A site that mixes aliphatic and aromatic side chains with charged and polar ones poses a chemical problem: a binder has to cover the greasy surface without stripping water from charges that it cannot pair. The target here, a bacterial AlpA family phage regulatory protein, presented such a site to a nanobody.

Target sequence: MNETLVTNQLSGFLRLEQVLQLIPVSKATWWNGCRSGQFPKPYKLAPRVTAWKANDIRQWIERFDSTYPATEI

Starting nanobody: QVQLVESGGALVQPGGSLRLSCAASGFIDGIVLMRWYRQAPGKEREWVAAILIKIDLATYEDSVKGRFTISRDDARNTVYLQMNSLKPEDTAVYYCAAIELGYSPRRGIIIAYDHWGQGTQVTVSS

Backbone model:
């Protein structure tokens, strides 16, 4: 399966490597946070295709404000 | 210290176009999201468009899709909002905002800084 074609057909989703370009944590930290509920839940778009909604990632990033500038992970 | 300066707001007729600019200065390496918000008189501030900087992915509020385009230049220091087919309902102060993320492995936390410009007035009037 061409990952580029799958991503284009499912516009608005990000694969792990794209998420990690935005969120400055390790792969292990990211998965641990997804499991604990600190990070947005992934979706299985196909048996070997796991992705995150771009809007969920954007909204997660936007949850930071002057009141809660830090998130424990 | 990140500073954001908006420019390009003006008075235009319905159906007209404007291009807003948001220039970022300071240490900008950690900026991951740039956004445009707007606030009309007597209304709550509303999200208009965003760009996930490192991956160049743009998203839009439904009422502006097809009319507004968010983009950035190659230097990644300036974000633009191209506004076409302007309507009186688009009248507002437009704000540029940026989210900077950092990670402290020692403390086990993600730290975020939310930066806002002072706004630029767009008025669409017949």
């Amino acid at each position: 399966m061409n990952e580029t074609l799958v991503t284009n057909q499912l516009s608005g989703f990000l694969r792990l490597e794209q998420v990690l370009q935005l969120i400055p944590v390790s792969k292990a930290t990211w998965w641990n946070g997804c499991r604990s509920g600190q990070f947005p839940k992934p979706y299985k778009l196909a048996p070997r295709v796991t992705a995150w909604k771009a809007n969920d990632i954007r909204q997660w990033i936007e949850r930071f404000d002057s009141t809660y500038p830090a998130t424990e992970i | 210290q990140v500073q954001l300066v908006e420019s390009g707001g003006a008075l235009v007729q319905p159906g007209g176009s404007l291009r807003l600019s948001c220039a970022a200065s300071g240490f900008i390496d950690g900026i991951v999201l740039m956004r445009w918000y707007r606030q009309a008189p007597g209304k709550e501030r509303e999200w208009v468009a965003a760009i996930l900087i490192k991956i160049d992915l743009a998203t839009y509020e439904d009422s502006v899709k097809g009319r507004f385009t968010i983009s950035r230049d190659d230097a990644r220091n300036t974000v633009y909002l191209q506004m076409n087919s302007l309507k009186p309902e688009d009248t507002a102060v437009y704000y540029c905002a940026a989210i900077e993320l950092g990670y402290s492995p020692r403390r086990g936390i993600i730290i975020a800084y939310d930066h806002w410009g002072q706004g630029t007035q767009v008025t669409v009037s017949s």

Every structure and outcome below came from a computational prediction, and no binding was measured. Each design was made from the incumbent, the best design up to that point, and compared with it. Residues are numbered sequentially along each chain, not by an antibody scheme, and all edits were to the nanobody.

## Design 1: G102T+I109G

The CDR3 edits G102T+I109G left the modelled interaction about the same. The starting nanobody had no reliable placement on the target. Here T102 only grazed target P24 and G109 found no lasting partner, so the start remained the incumbent.

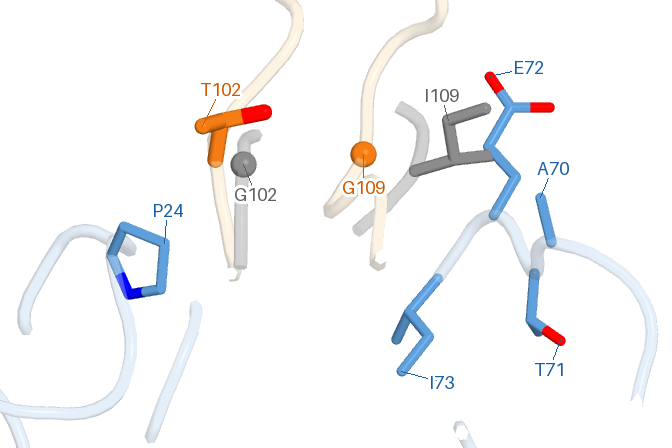
G102T+I109G near target P24 and A70 to I73, with old side chains gray, new ones orange and target residues blue. Dashes in these pictures mark polar contacts in a single prediction; the text counts only contacts that most of the models share.

## Design 2: L52Q

L52Q, in CDR2, weakened the modelled interaction. A polar amide replaced a hydrophobic side chain, but neither version settled on the target, so no contact explained the loss.

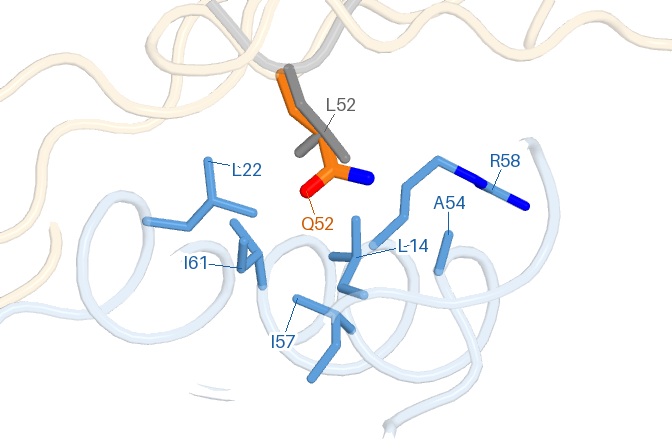
L52Q with target L14, L22, A54 and R58.

## Design 3: I109K

With I109K in CDR3, the predicted interaction was essentially unchanged. The added positive charge left the nanobody's placement uncertain, and the edit was dropped.

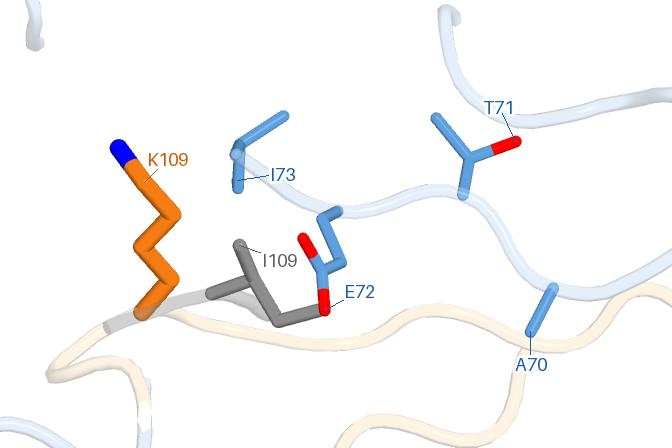
I109K beside target A70 to I73.

## Design 4: L33F+L57F

Under L33F+L57F, in CDR1 and CDR2 respectively, the modelled interaction got weaker. Two leucines became larger aromatic residues without producing a credible complex, and their effects could not be separated.

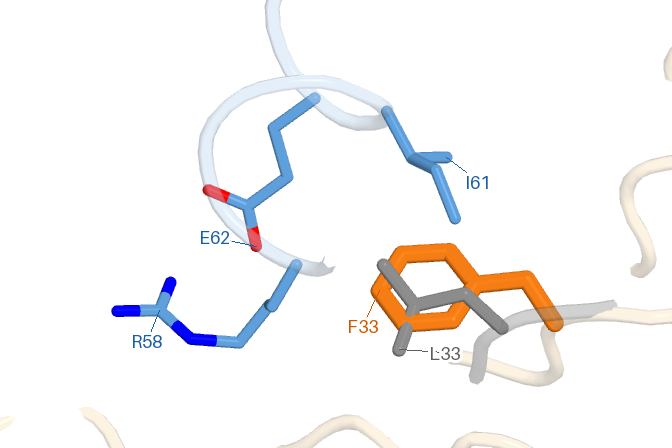
L33F with target R58, I61 and E62.

## Design 5: G108N

G108N, in CDR3, made no appreciable difference to the modelled interaction. Asparagine allows less backbone freedom than glycine, but the binding geometry stayed unresolved and the incumbent stood.

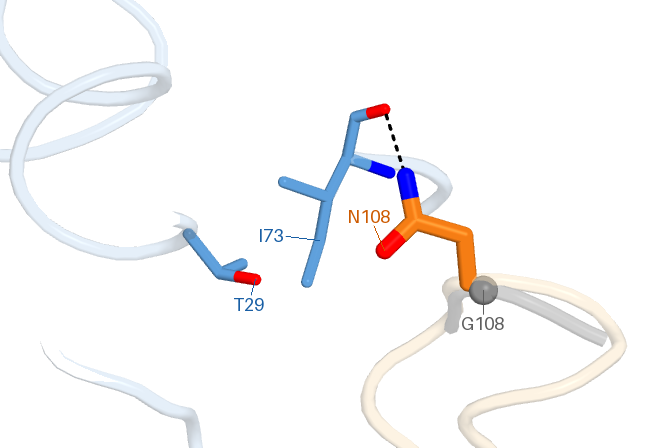
G108N near target T29 and I73.

## Design 6: I55V+I109R

I55V+I109R held the predicted interaction roughly level. V55 in CDR2 rested against target L14, Q18 and L22, while R109 in CDR3 formed a salt bridge with target E72. These chemically sensible contacts brought no overall gain, and the pair was set aside.

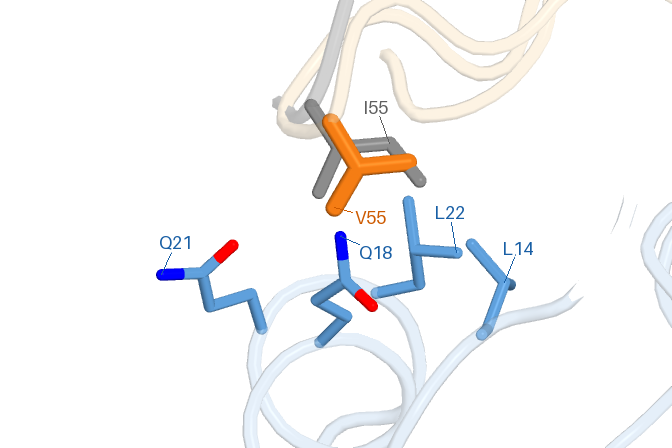
I55V among target L14, Q18, Q21 and L22.

## Design 7: K54G+I110V

The modelled interaction weakened with K54G+I110V. CDR2 lost a charged side chain and CDR3 lost a methyl group, but no dependable structure showed which mattered.

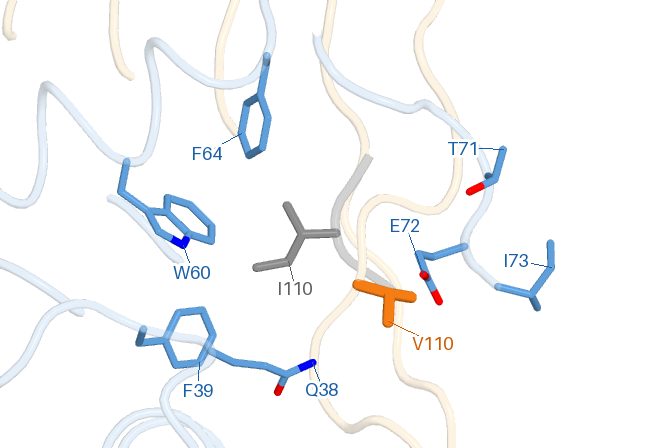
I110V with target F39, W60, T71 and I73.

## Design 8: L33W

L33W also gave a weaker modelled interaction. Tryptophan may have been a poor fit at this CDR1 position, although there were no trustworthy contacts to confirm it.

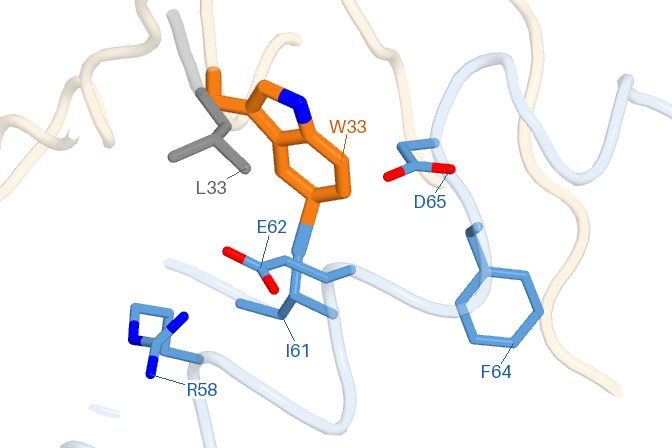
L33W near target R58, I61, E62 and F64.

## Design 9: K54S

K54S made the predicted interaction weaker. This single CDR2 edit suggested that lysine's length or charge was useful, though the nanobody still lacked a clear placement.

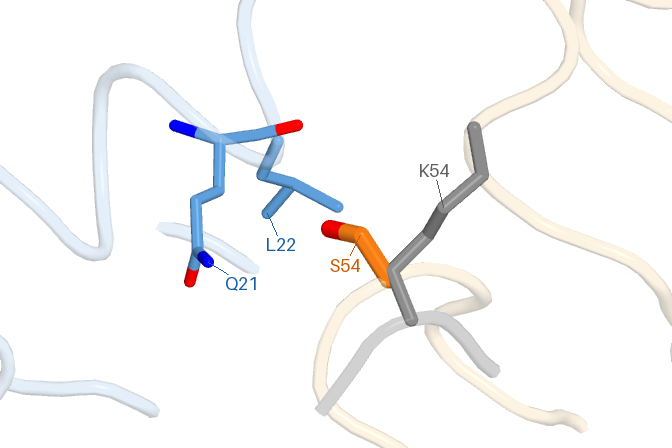
K54S beside target Q21 and L22.

## Design 10: A50Q

After A50Q, in CDR2, the modelled interaction was weaker. Glutamine needs more room than alanine, but the complex was too uncertain to reveal a cause.

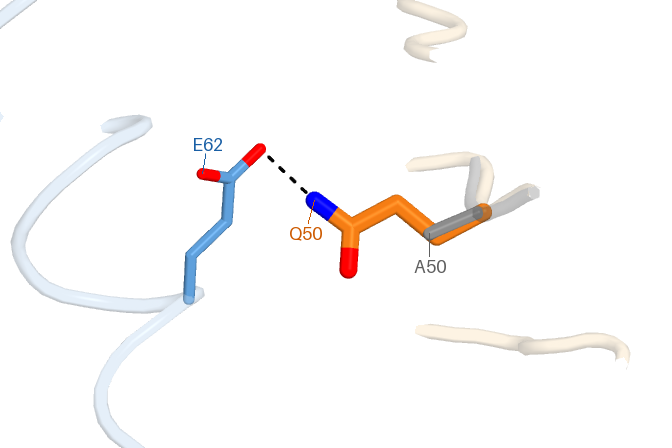
A50Q near target E62, with the old binder laid onto the new pose.

## Design 11: L33R+R35H

The CDR1 pair L33R+R35H weakened the modelled interaction. In effect it moved a positive charge onto a formerly hydrophobic position, with no settled contacts to interpret. The starting nanobody was still the incumbent.

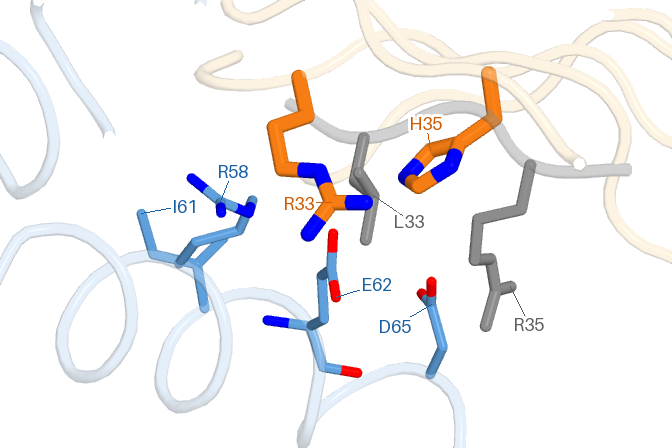
L33R+R35H with target R58, I61, E62 and D65.

## Design 12: I53T+L57F

With I53T+L57F in CDR2, the modelled interaction got much stronger. The previously unplaced nanobody now took a defined position, with F57 lying against target G12, A54 and N55 and T53 just brushing target L22.

Small residues such as glycine and alanine can leave room for a flat ring to approach the backbone, which may have suited F57. Threonine may have reduced exposed hydrophobic surface. Neither edit was tested alone, however, and L57F had been part of an unfavorable pair in design 4. Both were carried forward in the new incumbent.

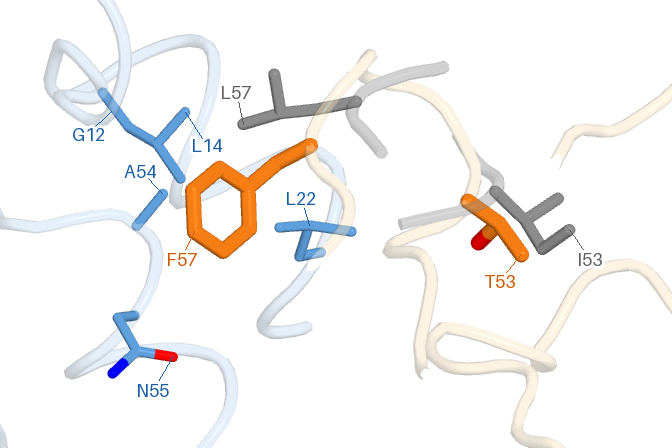
I53T+L57F with target G12, L14, L22, A54 and N55.

## Design 13: I55V+D114N

I55V+D114N strengthened the modelled interaction further. In CDR2, the smaller valine kept isoleucine's contacts with target L14, Q18 and L22. In CDR3, D114 had lacked a consistent partner, whereas N114 lay against target D65. Removing a negative charge near another plausibly eased repulsion, but the paired edits left the credit unassigned. This design became the incumbent.

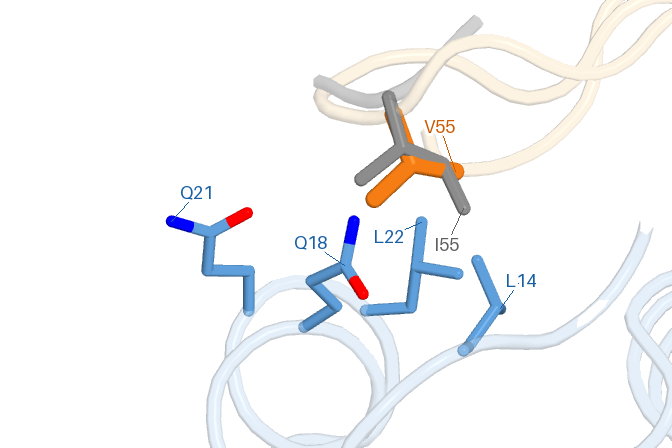
I55V beside target L14, Q18, Q21 and L22.

## Design 14: I110V

On its own, I110V weakened the predicted interaction. In CDR3, I110 had nestled against target V25, F39, W60 and I73 while its backbone hydrogen-bonded to that of target T71. Valine kept only the packing with I73, and its backbone bond moved to that residue. The shorter side chain apparently could not fill this hydrophobic pocket, and isoleucine was retained.

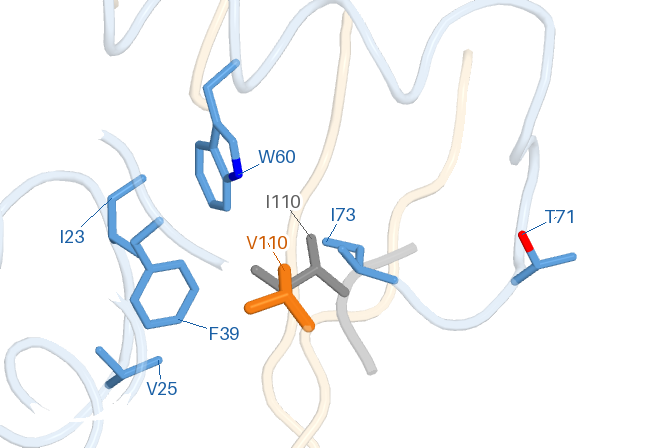
I110V among target V25, F39, W60, T71 and I73.

## Design 15: L101R

The modelled interaction became much weaker with L101R in CDR3. Leucine had touched target P24, whereas arginine lay against target F64. Nanobody N114 gained a hydrogen bond to target D65, but nanobody I109 and I110 lost their packing with target E72 and I73, respectively. A charge on this nonpolar surface probably carried a cost and disturbed the loop.

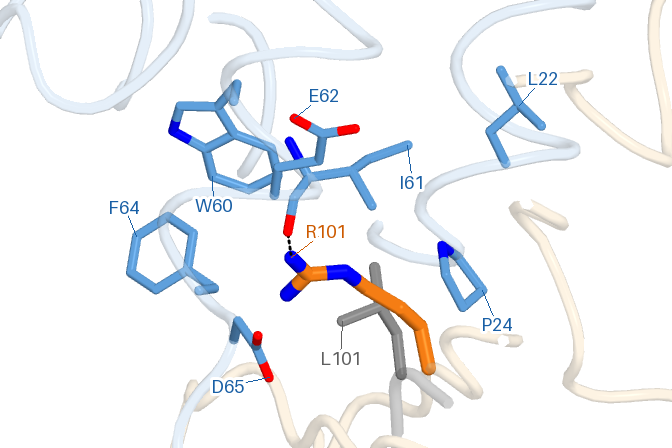
L101R with target P24, W60, F64 and D65.

## Design 16: K54F+G108E

K54F+G108E greatly weakened the modelled interaction. In the incumbent, K54 of CDR2 lay along target Q21 and L22, and G108 of CDR3 shared a backbone hydrogen bond with target I73. Afterward the nanobody could no longer be placed reliably. The ring may have fitted poorly, or the loop may have needed glycine's flexibility; either edit could have been responsible.

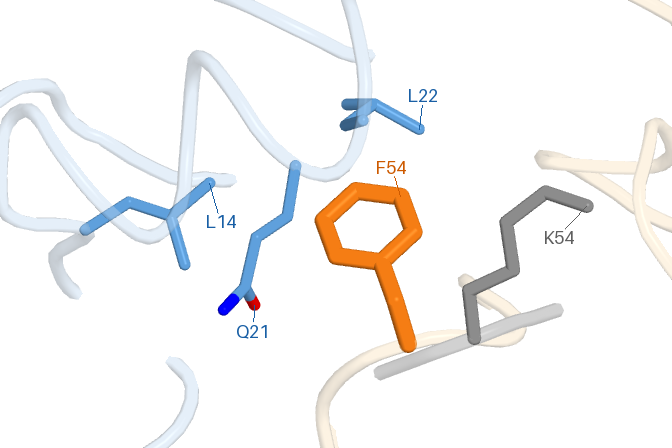
K54F near target L14, Q21 and L22.

## Design 17: L52I+I109H

L52I+I109H produced a far weaker predicted interaction. I52 in CDR2 kept leucine's partners, target L22 and R58, but H109 in CDR3 gave up isoleucine's contacts with target T71 and E72. Nanobody I110 also lost target F39, although F57 picked up target G12. A loosened CDR3 was a plausible cause, but the altered branching at position 52 could not be ruled out.

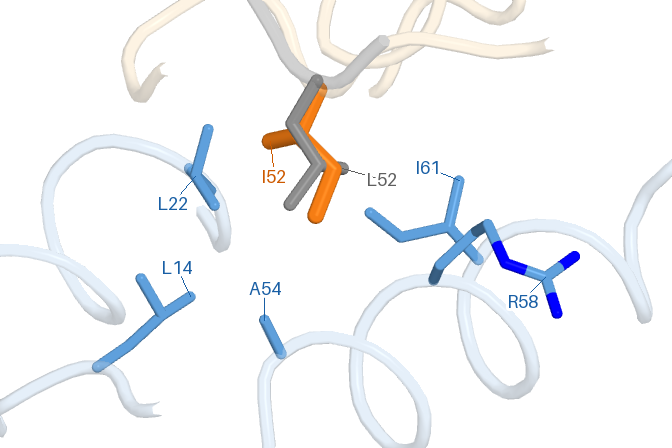
L52I with target L14, L22, A54 and R58.

## Design 18: L101Y

With L101Y in CDR3, the modelled interaction got weaker. Tyrosine kept leucine's contact with target P24 and also reached target I23, W60, I61 and F64. Meanwhile nanobody Y103 lost target P24, and I110 lost target F39. The larger ring seemed to gain its contacts at its neighbors' expense, and design 13 remained the incumbent.

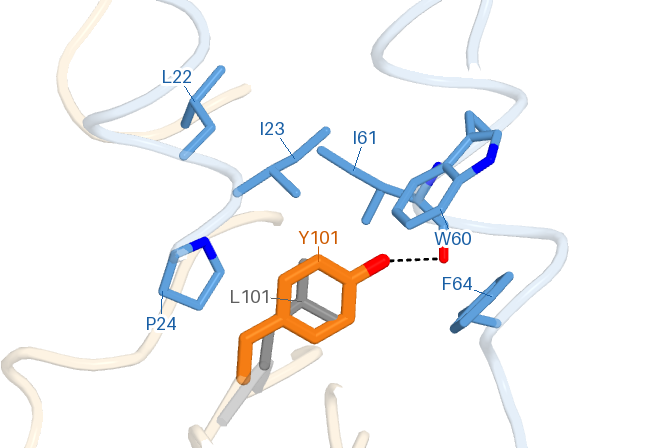
L101Y among target I23, P24, W60, I61 and F64.

## Design 19: G102T

G102T alone made the modelled interaction stronger. In CDR3, glycine had grazed target P24, while threonine made no persistent target contact. Elsewhere nanobody F57 gained target G12, and N114 lost its packing with target D65. These contacts did not explain the gain, though threonine may have steadied the loop. The edit, part of a neutral pair on a different background in design 1, was kept.

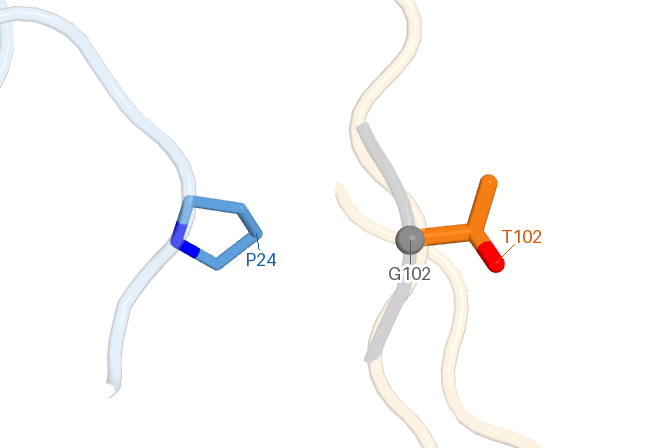
G102T near target P24.

## What the predictions favor

Design 19 was the best overall. It carried I53T+I55V+L57F+G102T+D114N, and its modelled interaction was much stronger than that of the start, with an interface predicted at moderate confidence.

Final nanobody: QVQLVESGGALVQPGGSLRLSCAASGFIDGIVLMRWYRQAPGKEREWVAAILTKVDFATYEDSVKGRFTISRDDARNTVYLQMNSLKPEDTAVYYCAAIELTYSPRRGIIIAYNHWGQGTQVTVSS

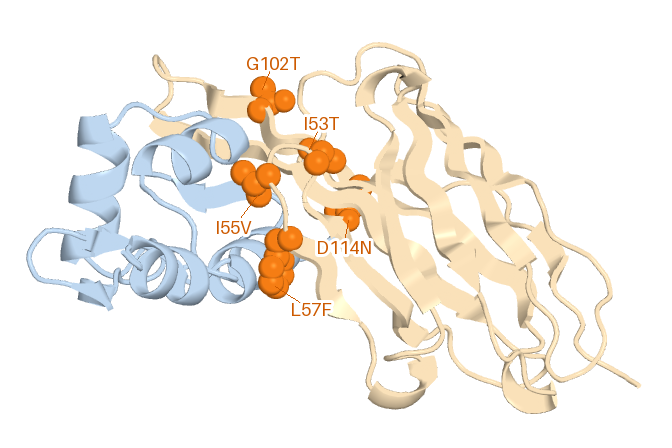
The whole final complex, with the target pale blue, the binder pale orange and side chains that differ from the start as orange spheres.

The predictions favored largely hydrophobic coverage of the target's helices. Nanobody V32, L33, L52 and I99 together covered target L22, R58, I61 and E62. A compact aliphatic residue at 55 met target L14, Q18 and L22, lysine at 54 lay against target Q21, and an aromatic ring at 57, introduced with T53, met target G12, A54 and N55.

In CDR3, they favored leucine at 101 against target P24 and F64, beside Y103, and a full isoleucine at 110 against target V25, F39, W60 and I73. Backbone hydrogen bonds joined nanobody G108, I110 and A112 to target I73, T71 and P69, respectively. Threonine was preferred to glycine at 102, and a neutral amide at 114 belonged to a favorable pair.

The predictions argued against shortening I110, placing charge or extra bulk at 101, putting glutamine at 50 or 52, and replacing L33 or K54 with any of the residues tried. Side chains that fitted while preserving their neighbors' packing generally fared better than one that simply touched more of the target.